Reading mutations in a minibinder against a DUF2267 domain-containing protein

The starting design is a 63-residue minibinder that lays two helices against its target, a DUF2267 domain-containing protein. Nothing here has been measured: every structure and outcome is a computed prediction.

Target sequence: MQHDEFIGQVQSRAKLSSRGDAERATRAVLETLGQRIPEGLAENVAAQLPHEIGEHLRRVIVAGGQGTGERFGRQEFITRVAERAGVDEQHAAYLARVVFEVVGEATSGGLMGKIRKSLPEDLEWLVTAGSRGKAEE

Starting binder: MTLKERYEITEARFYRAYRRFRRAQRRAAHDPGGQRERDRAERRYRRAQRRFFKAFFDYFFDQ

Backbone model:
């Protein structure tokens, strides 16, 4: 999946009014994810994404810092996404769901399963719920 | 009304408001007379968005 396709999918699925909003949402969610998951997993995911998209994950991986990722739960994850994206937490939760859906479609080799296992149980739903068609009429 | 029903209703309203706002944006880009319609559609879109995000959050996180 190319960069323009990735951002276009985020904008379309999240019903965002501008490409800039979709780019901010993508950055906010992926930077937060990169803080939360193990460094090796973050790099594996980034390697399957368009270069500029993958850099959001890599940017938060600090050498000599965090081989296992920072440990925080669902509320802190949503709070960090909200702060990075400049939106409230209800909006941030929806953005995270949409970005994870697009990441899941852009990656393979069971990486989304590994991300799910790295997250606390209360966040697991966020990663998988959108793939279940809960947005149906 | 159940949480599921509210989520579904607000989703449909949000998607409709989004389509209308995007259409108004495109018209206003080529027609100066379209700015009032664009602003009105934006307000409706933002309202529908807030309502949908709350319904989404309540249904999926407040179980």
């Amino acid at each position: 999946m190319q960069h323009d396709e990735f951002i276009g999918q985020v904008q379309s699925r999240a019903k965002l009014s501008s490409r800039g909003d979709a780019e901010r949402a993508t950055r906010a969610v992926l930077e937060t994810l990169g803080q939360r998951i193990p460094e090796g997993l973050a790099e594996n995911v980034a390697a399957q994404l368009p270069h500029e998209i993958g850099e959001h994950l890599r940017r938060v991986i600090v050498a000599g810092g965090q081989g296992t990722g920072e440990r925080f739960g669902r509320q802190e994850f949503i709070t960090r996404v909200a702060e990075r994206a400049g939106v409230d937490e209800q909006h941030a939760a929806y953005l995270a769901r949409v970005v994870f859906e697009v990441v899941g479609e852009a990656t393979s080799g069971g990486l989304m399963g590994k991300i799910r296992k790295s997250l606390p149980e209360d966040l697991e739903w966020l990663v998988t719920a959108g793939s279940r068609g809960k947005a149906e009429e | 009304m159940t949480l599921k029903e509210r989520y579904e209703i607000t989703e449909a309203r949000f998607y409709r408001a989004y389509r209308r706002f995007r259409r108004a944006q495109r018209r206003a880009a080529h027609d100066p007379g379209g700015q009032r319609e664009r602003d009105r559609a934006e307000r409706r879109y933002r309202r529908a968005q807030r309502r949908f995000f709350k319904a989404f959050f309540d249904y999926f996180f407040d179980q």

On the binder's first helix, F14, Y15, Y18, F21 and R22 meet the target's K15–S17 loop, joined by Y45 from the second helix. Further along, binder F52, F53, F56, F57, F60 and F61 cover a helical target surface that includes Q90, A93, Y94 and W125. This design is the initial running best. Below, residues belong to the binder unless marked as the target's.

1. How would binding shift if the binder took on F14D? It is predicted to weaken sharply. F14 rests against target K15, whereas the aspartate variant cannot be placed reliably on the target. An acid beside a lysine sounds attractive, but lysine also has a long hydrocarbon stem, which the phenyl ring probably covers better.

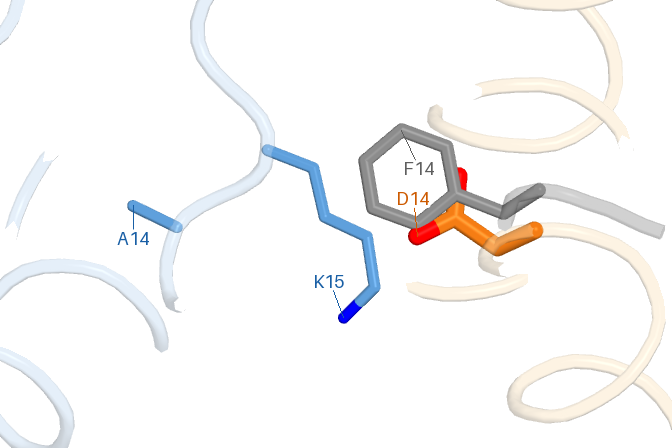
F14D beside target A14 and K15, with the old side chain gray, the new one orange and target residues blue. Throughout, dashed lines are the polar contacts of just the one model drawn; some don't hold up in repeat predictions, and the text doesn't count them.

2. Would you classify Y15A as affinity-enhancing, affinity-reducing or neutral? Affinity-enhancing, by prediction, so it becomes the running best. Alanine keeps the contact that tyrosine makes with target K15, suggesting that the ring is unnecessary here. Elsewhere, K54 loses touch with target Q90. Neither observation explains the gain.

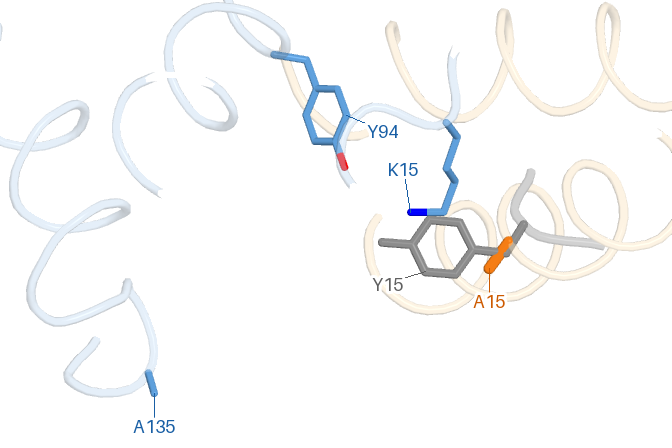
Y15A with target K15, Y94 and A135.

3. Is A15E with Y45F an upgrade over the running best? No, it is a large predicted downgrade. E15 adds a salt bridge to the existing contact with target K15. Without its hydroxyl, however, residue 45 loses its hydrogen bond to that lysine's backbone, and it leaves target S17 too. F56 gains contact with target W125. The lost hydrogen bond is a plausible cause, although the mutations are not tested separately.

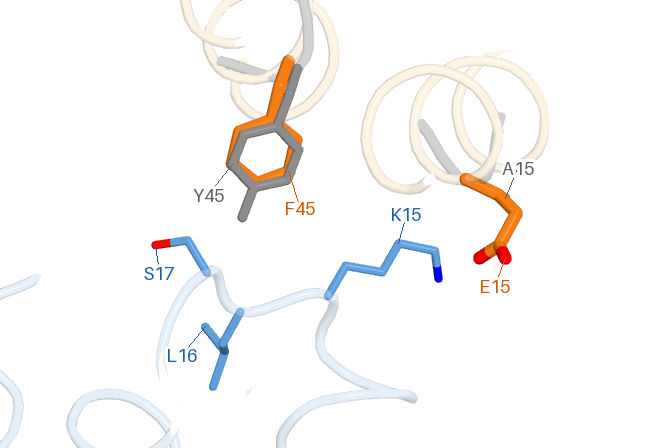
A15E and Y45F with target K15, L16 and S17.

4. Do Y18N, F52W and F53I together make this a weaker binder? Yes, far weaker in the prediction. In the running best, Y18 lies against target K15 and L16 and hydrogen-bonds to the L16 backbone. F52 meets target Y94, and F53 spans target Q90, H91 and Y94. The variant has no dependable placement, and because it changes both contact patches, no single mutation can be blamed.

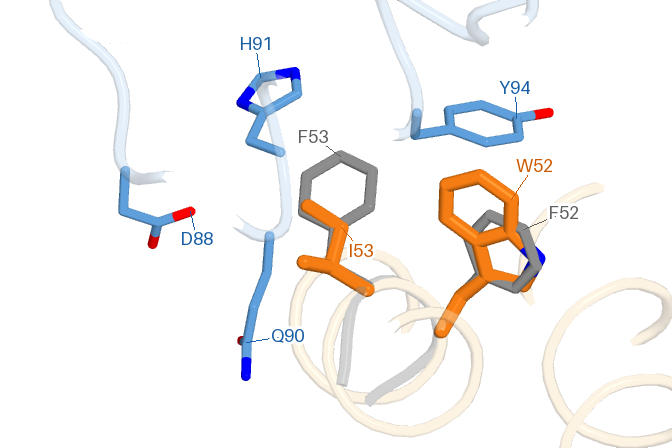
F52W and F53I laid onto the earlier design's pose, near target Q90, H91 and Y94.

5. Can you order Y18D, Q25F and F61S together without worrying about losing binding? No, binding is expected to drop steeply. D18 still touches target K15 but gives up the backbone hydrogen bond to target L16. Q25 grazes target S17, whereas F25 finds no lasting partner. F61 reaches target R74, I78, A93 and W125, but little serine only brushes R74. Stripping large rings from both patches is the likely cost.

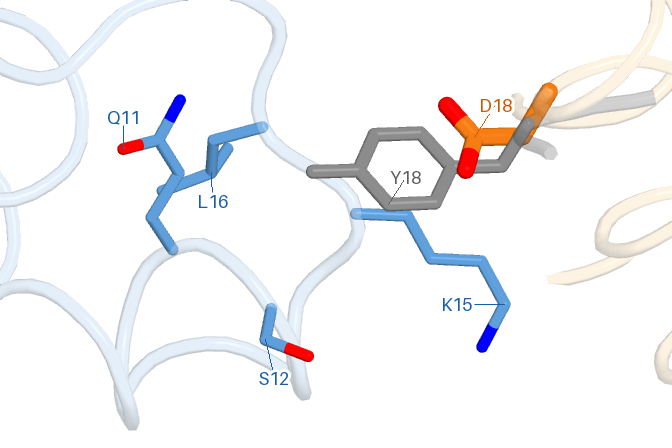
Y18D with target Q11, S12, K15 and L16.

6. How would binding shift with F56L, F60E and F61Y? It is predicted to weaken greatly. L56 keeps target Y94 but lets go of target A93 and R97. Where F60 leans on target R97, E60 forms a salt bridge with it and touches target W125. Y61 retains only target R74, perhaps because its hydroxyl suits the nonpolar surroundings poorly. The new charge pair apparently cannot repay the lost packing.

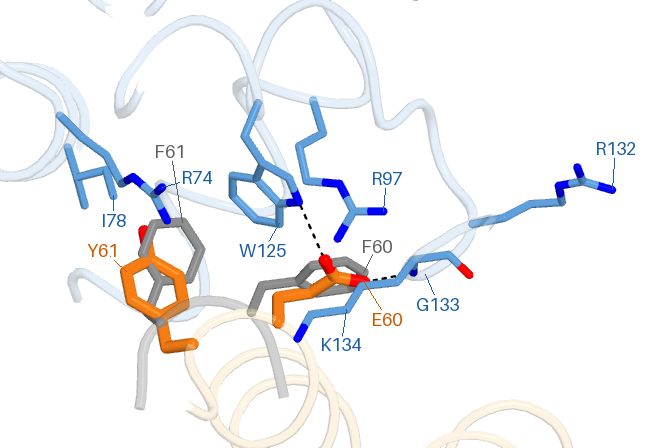
F60E and F61Y with target R74, I78, R97 and W125.

7. Is F14E affinity-enhancing, affinity-reducing or neutral? Strongly affinity-reducing, as modelled. The ring that lies along target K15 is gone, and the complex has no trustworthy arrangement. Glutamate reaches further than aspartate yet also fares badly, which supports the idea that position 14 needs nonpolar surface more than an opposite charge.

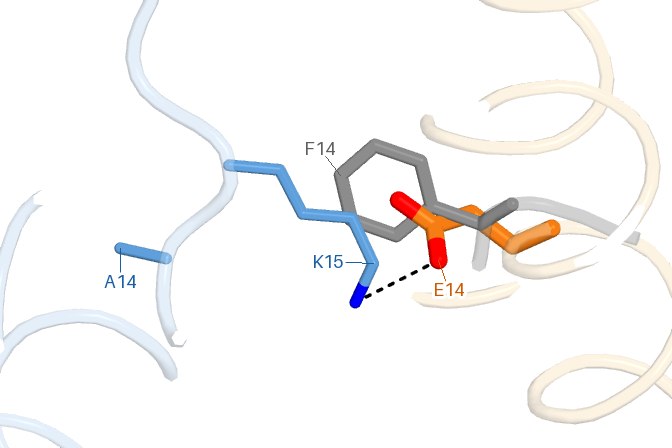
F14E beside target A14 and K15.

8. Is the combination of F14I, Y18F and Q49H an upgrade? No, it is computed to be a major downgrade. It removes the ring facing target K15 and the hydroxyl that can bond to the backbone of target L16, and it replaces a glutamine that skims target K15 and H91. The new contacts are too uncertain to read, but simply staying hydrophobic at 14 and 18 may not be enough.

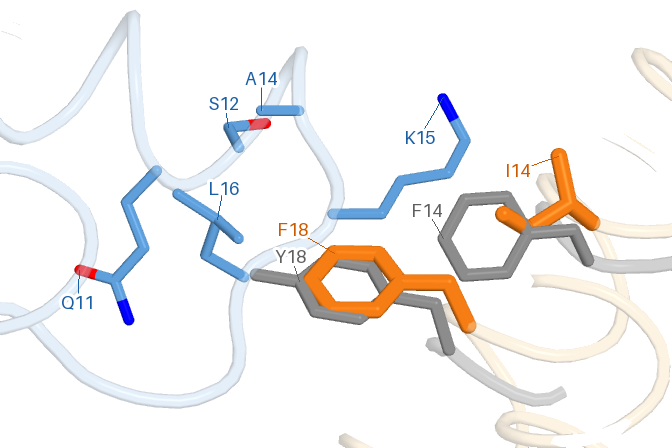
F14I and Y18F with target A14, K15 and L16.

9. Do A15D, R22M and F60I make this a weaker binder? No, it is predicted to be stronger, and all three mutations pass into the running best. D15 keeps alanine's contact with target K15 and adds a salt bridge. M22, like the arginine it replaces, only brushes target Q11 and S17. I60 exchanges phenylalanine's packing against target R97 for glancing contact with target R97 and W125. The salt bridge might help, but this variant cannot assign the credit.

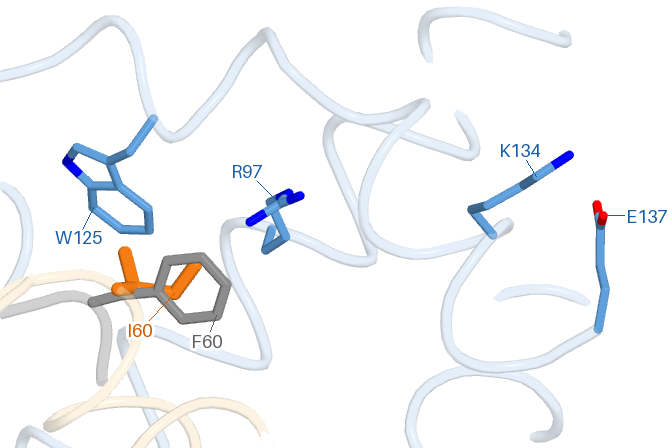
F60I with target R97, W125 and K134.

10. Could you order E11Y, F14E and Y18W together and count on keeping binding? No, predicted binding falls a long way. Residue 11 abandons its salt bridge with target K15 and meets target R132 and G133, while E14 now pairs with that lysine. W18 touches target K15 and S17 but lacks tyrosine's hydrogen bond to target L16. The binder shifts, and F21 loses target S17. Once again, a new salt bridge seems poor compensation for disturbing the fit around this loop.

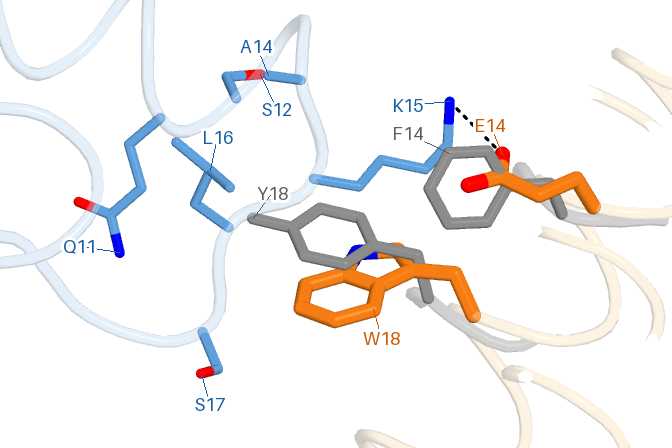
F14E and Y18W with target K15, L16 and S17.

11. What would happen to binding with Y7V, F53L and F57H? It is expected to stay about the same, so the running best is kept. V7 loses tyrosine's faint contact with target R132. L53 holds target H91 and Y94 but releases Q90, while H57 holds target Q90 but releases A93. These positions appear to tolerate some trimming, although opposing effects could be cancelling.

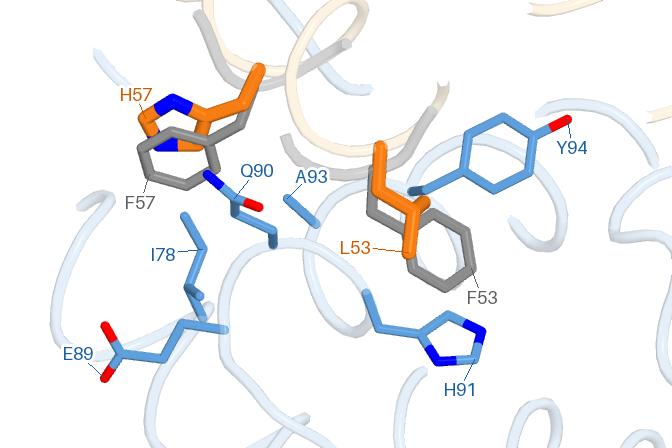
F53L and F57H with target Q90, H91, A93 and Y94.

12. Would you class F53W with I60Y as enhancing, reducing or neutral for affinity? Reducing, by a wide predicted margin. W53 meets target Q90, H91 and Y94 just as phenylalanine does. Y60 replaces isoleucine's light contacts with packing against target R97 and G133 and a hydrogen bond to that arginine. The contacts do not explain the loss, though the larger rings may be hard to accommodate.

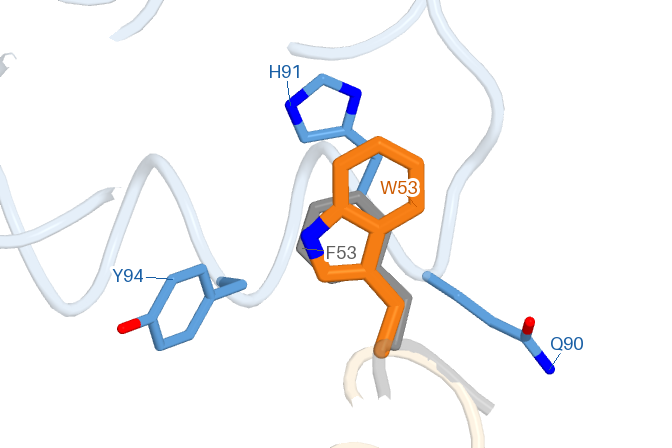
F53W with target Q90, H91 and Y94.

13. Is F57G an upgrade over the running best? No, it is a predicted downgrade. F57 covers target Q90 and A93, whereas glycine scarcely reaches Q90. The binder moves, so that Y7 hydrogen-bonds to target R97 and F61 trades target W125 for Q90. Glycine both removes packing surface and tends to destabilize helices, and either effect could contribute.

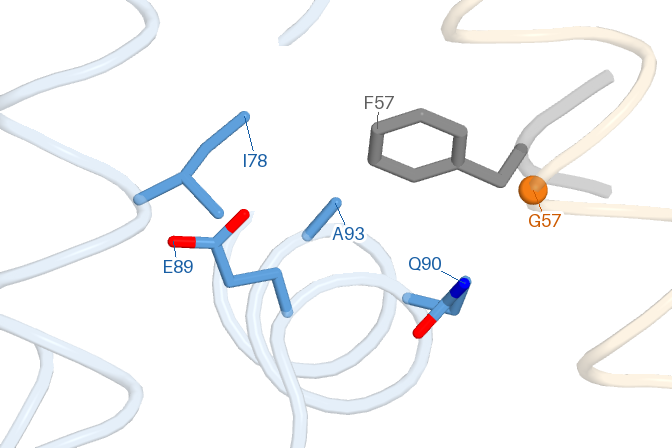
F57G with target I78, E89, Q90 and A93.

14. Does D15A with F53L weaken the binder? No, modelled binding strengthens, and this variant becomes the running best. A15 stays against target K15 without aspartate's salt bridge, so that charge pair appears dispensable. L53 keeps target H91 and Y94 and drops Q90. Leucine may fit more comfortably than a ring, but the contacts show no clear source of the gain, and neither mutation is isolated.

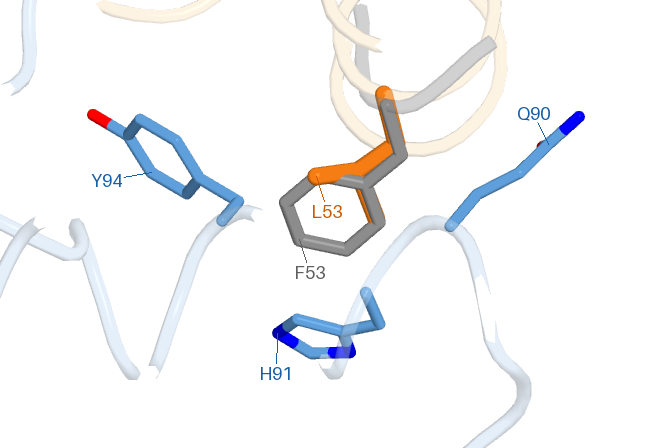
F53L with target Q90, H91 and Y94.

15. Can you order Q49T, F57H and I60W together without risking binding? No, binding is predicted to drop. T49 loses a slight contact with target H91, and H57 keeps target Q90 but loses A93. W60 retains isoleucine's contacts with target G133 and K134 and adds R97 and A129, while L53, F56 and F61 also gain partners. The extra contact leaves the decline unexplained. Since F57H also appears in a neutral variant, suspicion leans toward the other mutations.

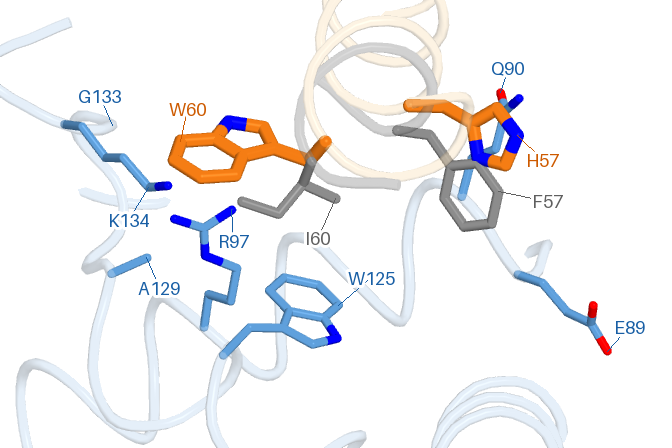
F57H and I60W with target Q90, R97, A129, G133 and K134.

16. How would binding shift if the binder took on Y59W? It is predicted to change little, and the running best stands. Y59 rests against target K134, whereas tryptophan rests against R132 in the same target loop, and D62 loses its salt bridge with target K134. This edge of the interface seems to accept either arrangement.

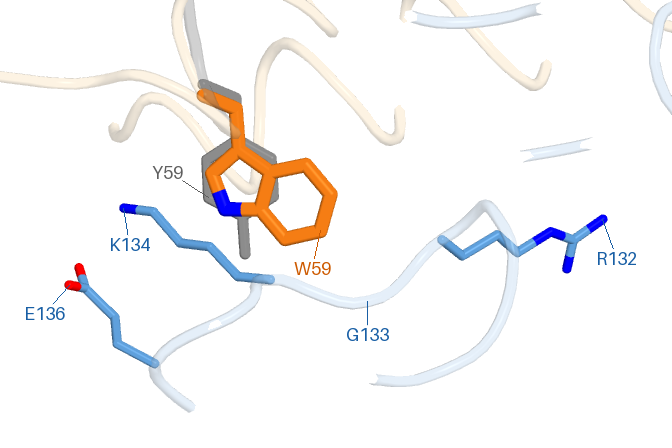
Y59W with target R132, G133, K134 and E136.

The best design overall is variant 14, which carries Y15A, R22M, F53L and F60I relative to the start and is predicted to bind far better.

Final binder: MTLKERYEITEARFARAYRRFMRAQRRAAHDPGGQRERDRAERRYRRAQRRFLKAFFDYIFDQ

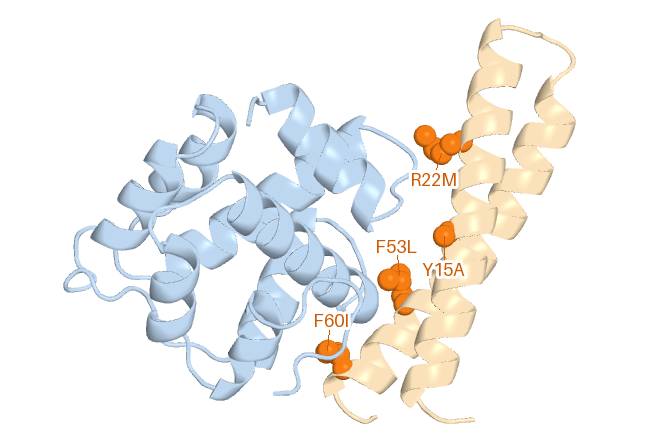
The final complex, with the target pale blue, the binder pale orange and the side chains that differ from the start as orange spheres.

What does this target want from a binder? At the target's K15–S17 loop, the predictions favor a phenyl ring at binder position 14 and tyrosines at 18 and 45, which hydrogen-bond to the loop's backbone. The case for F14 is the most direct, since the tyrosines change only alongside other residues. Alanine is enough at 15.

On the target's helical surface, the predictions favor keeping phenylalanines at binder positions 52, 56, 57 and 61, though only 57 is tested alone. Medium-sized aliphatic side chains, leucine at 53 and isoleucine at 60, feature in improved variants, and 59 accepts tyrosine or tryptophan.

The predictions argue against acids at 14, glycine at 57 and, less certainly, rings larger than phenylalanine's at 53 and 60. They also discourage giving up packing or backbone hydrogen bonds to gain a salt bridge with target K15 or R97.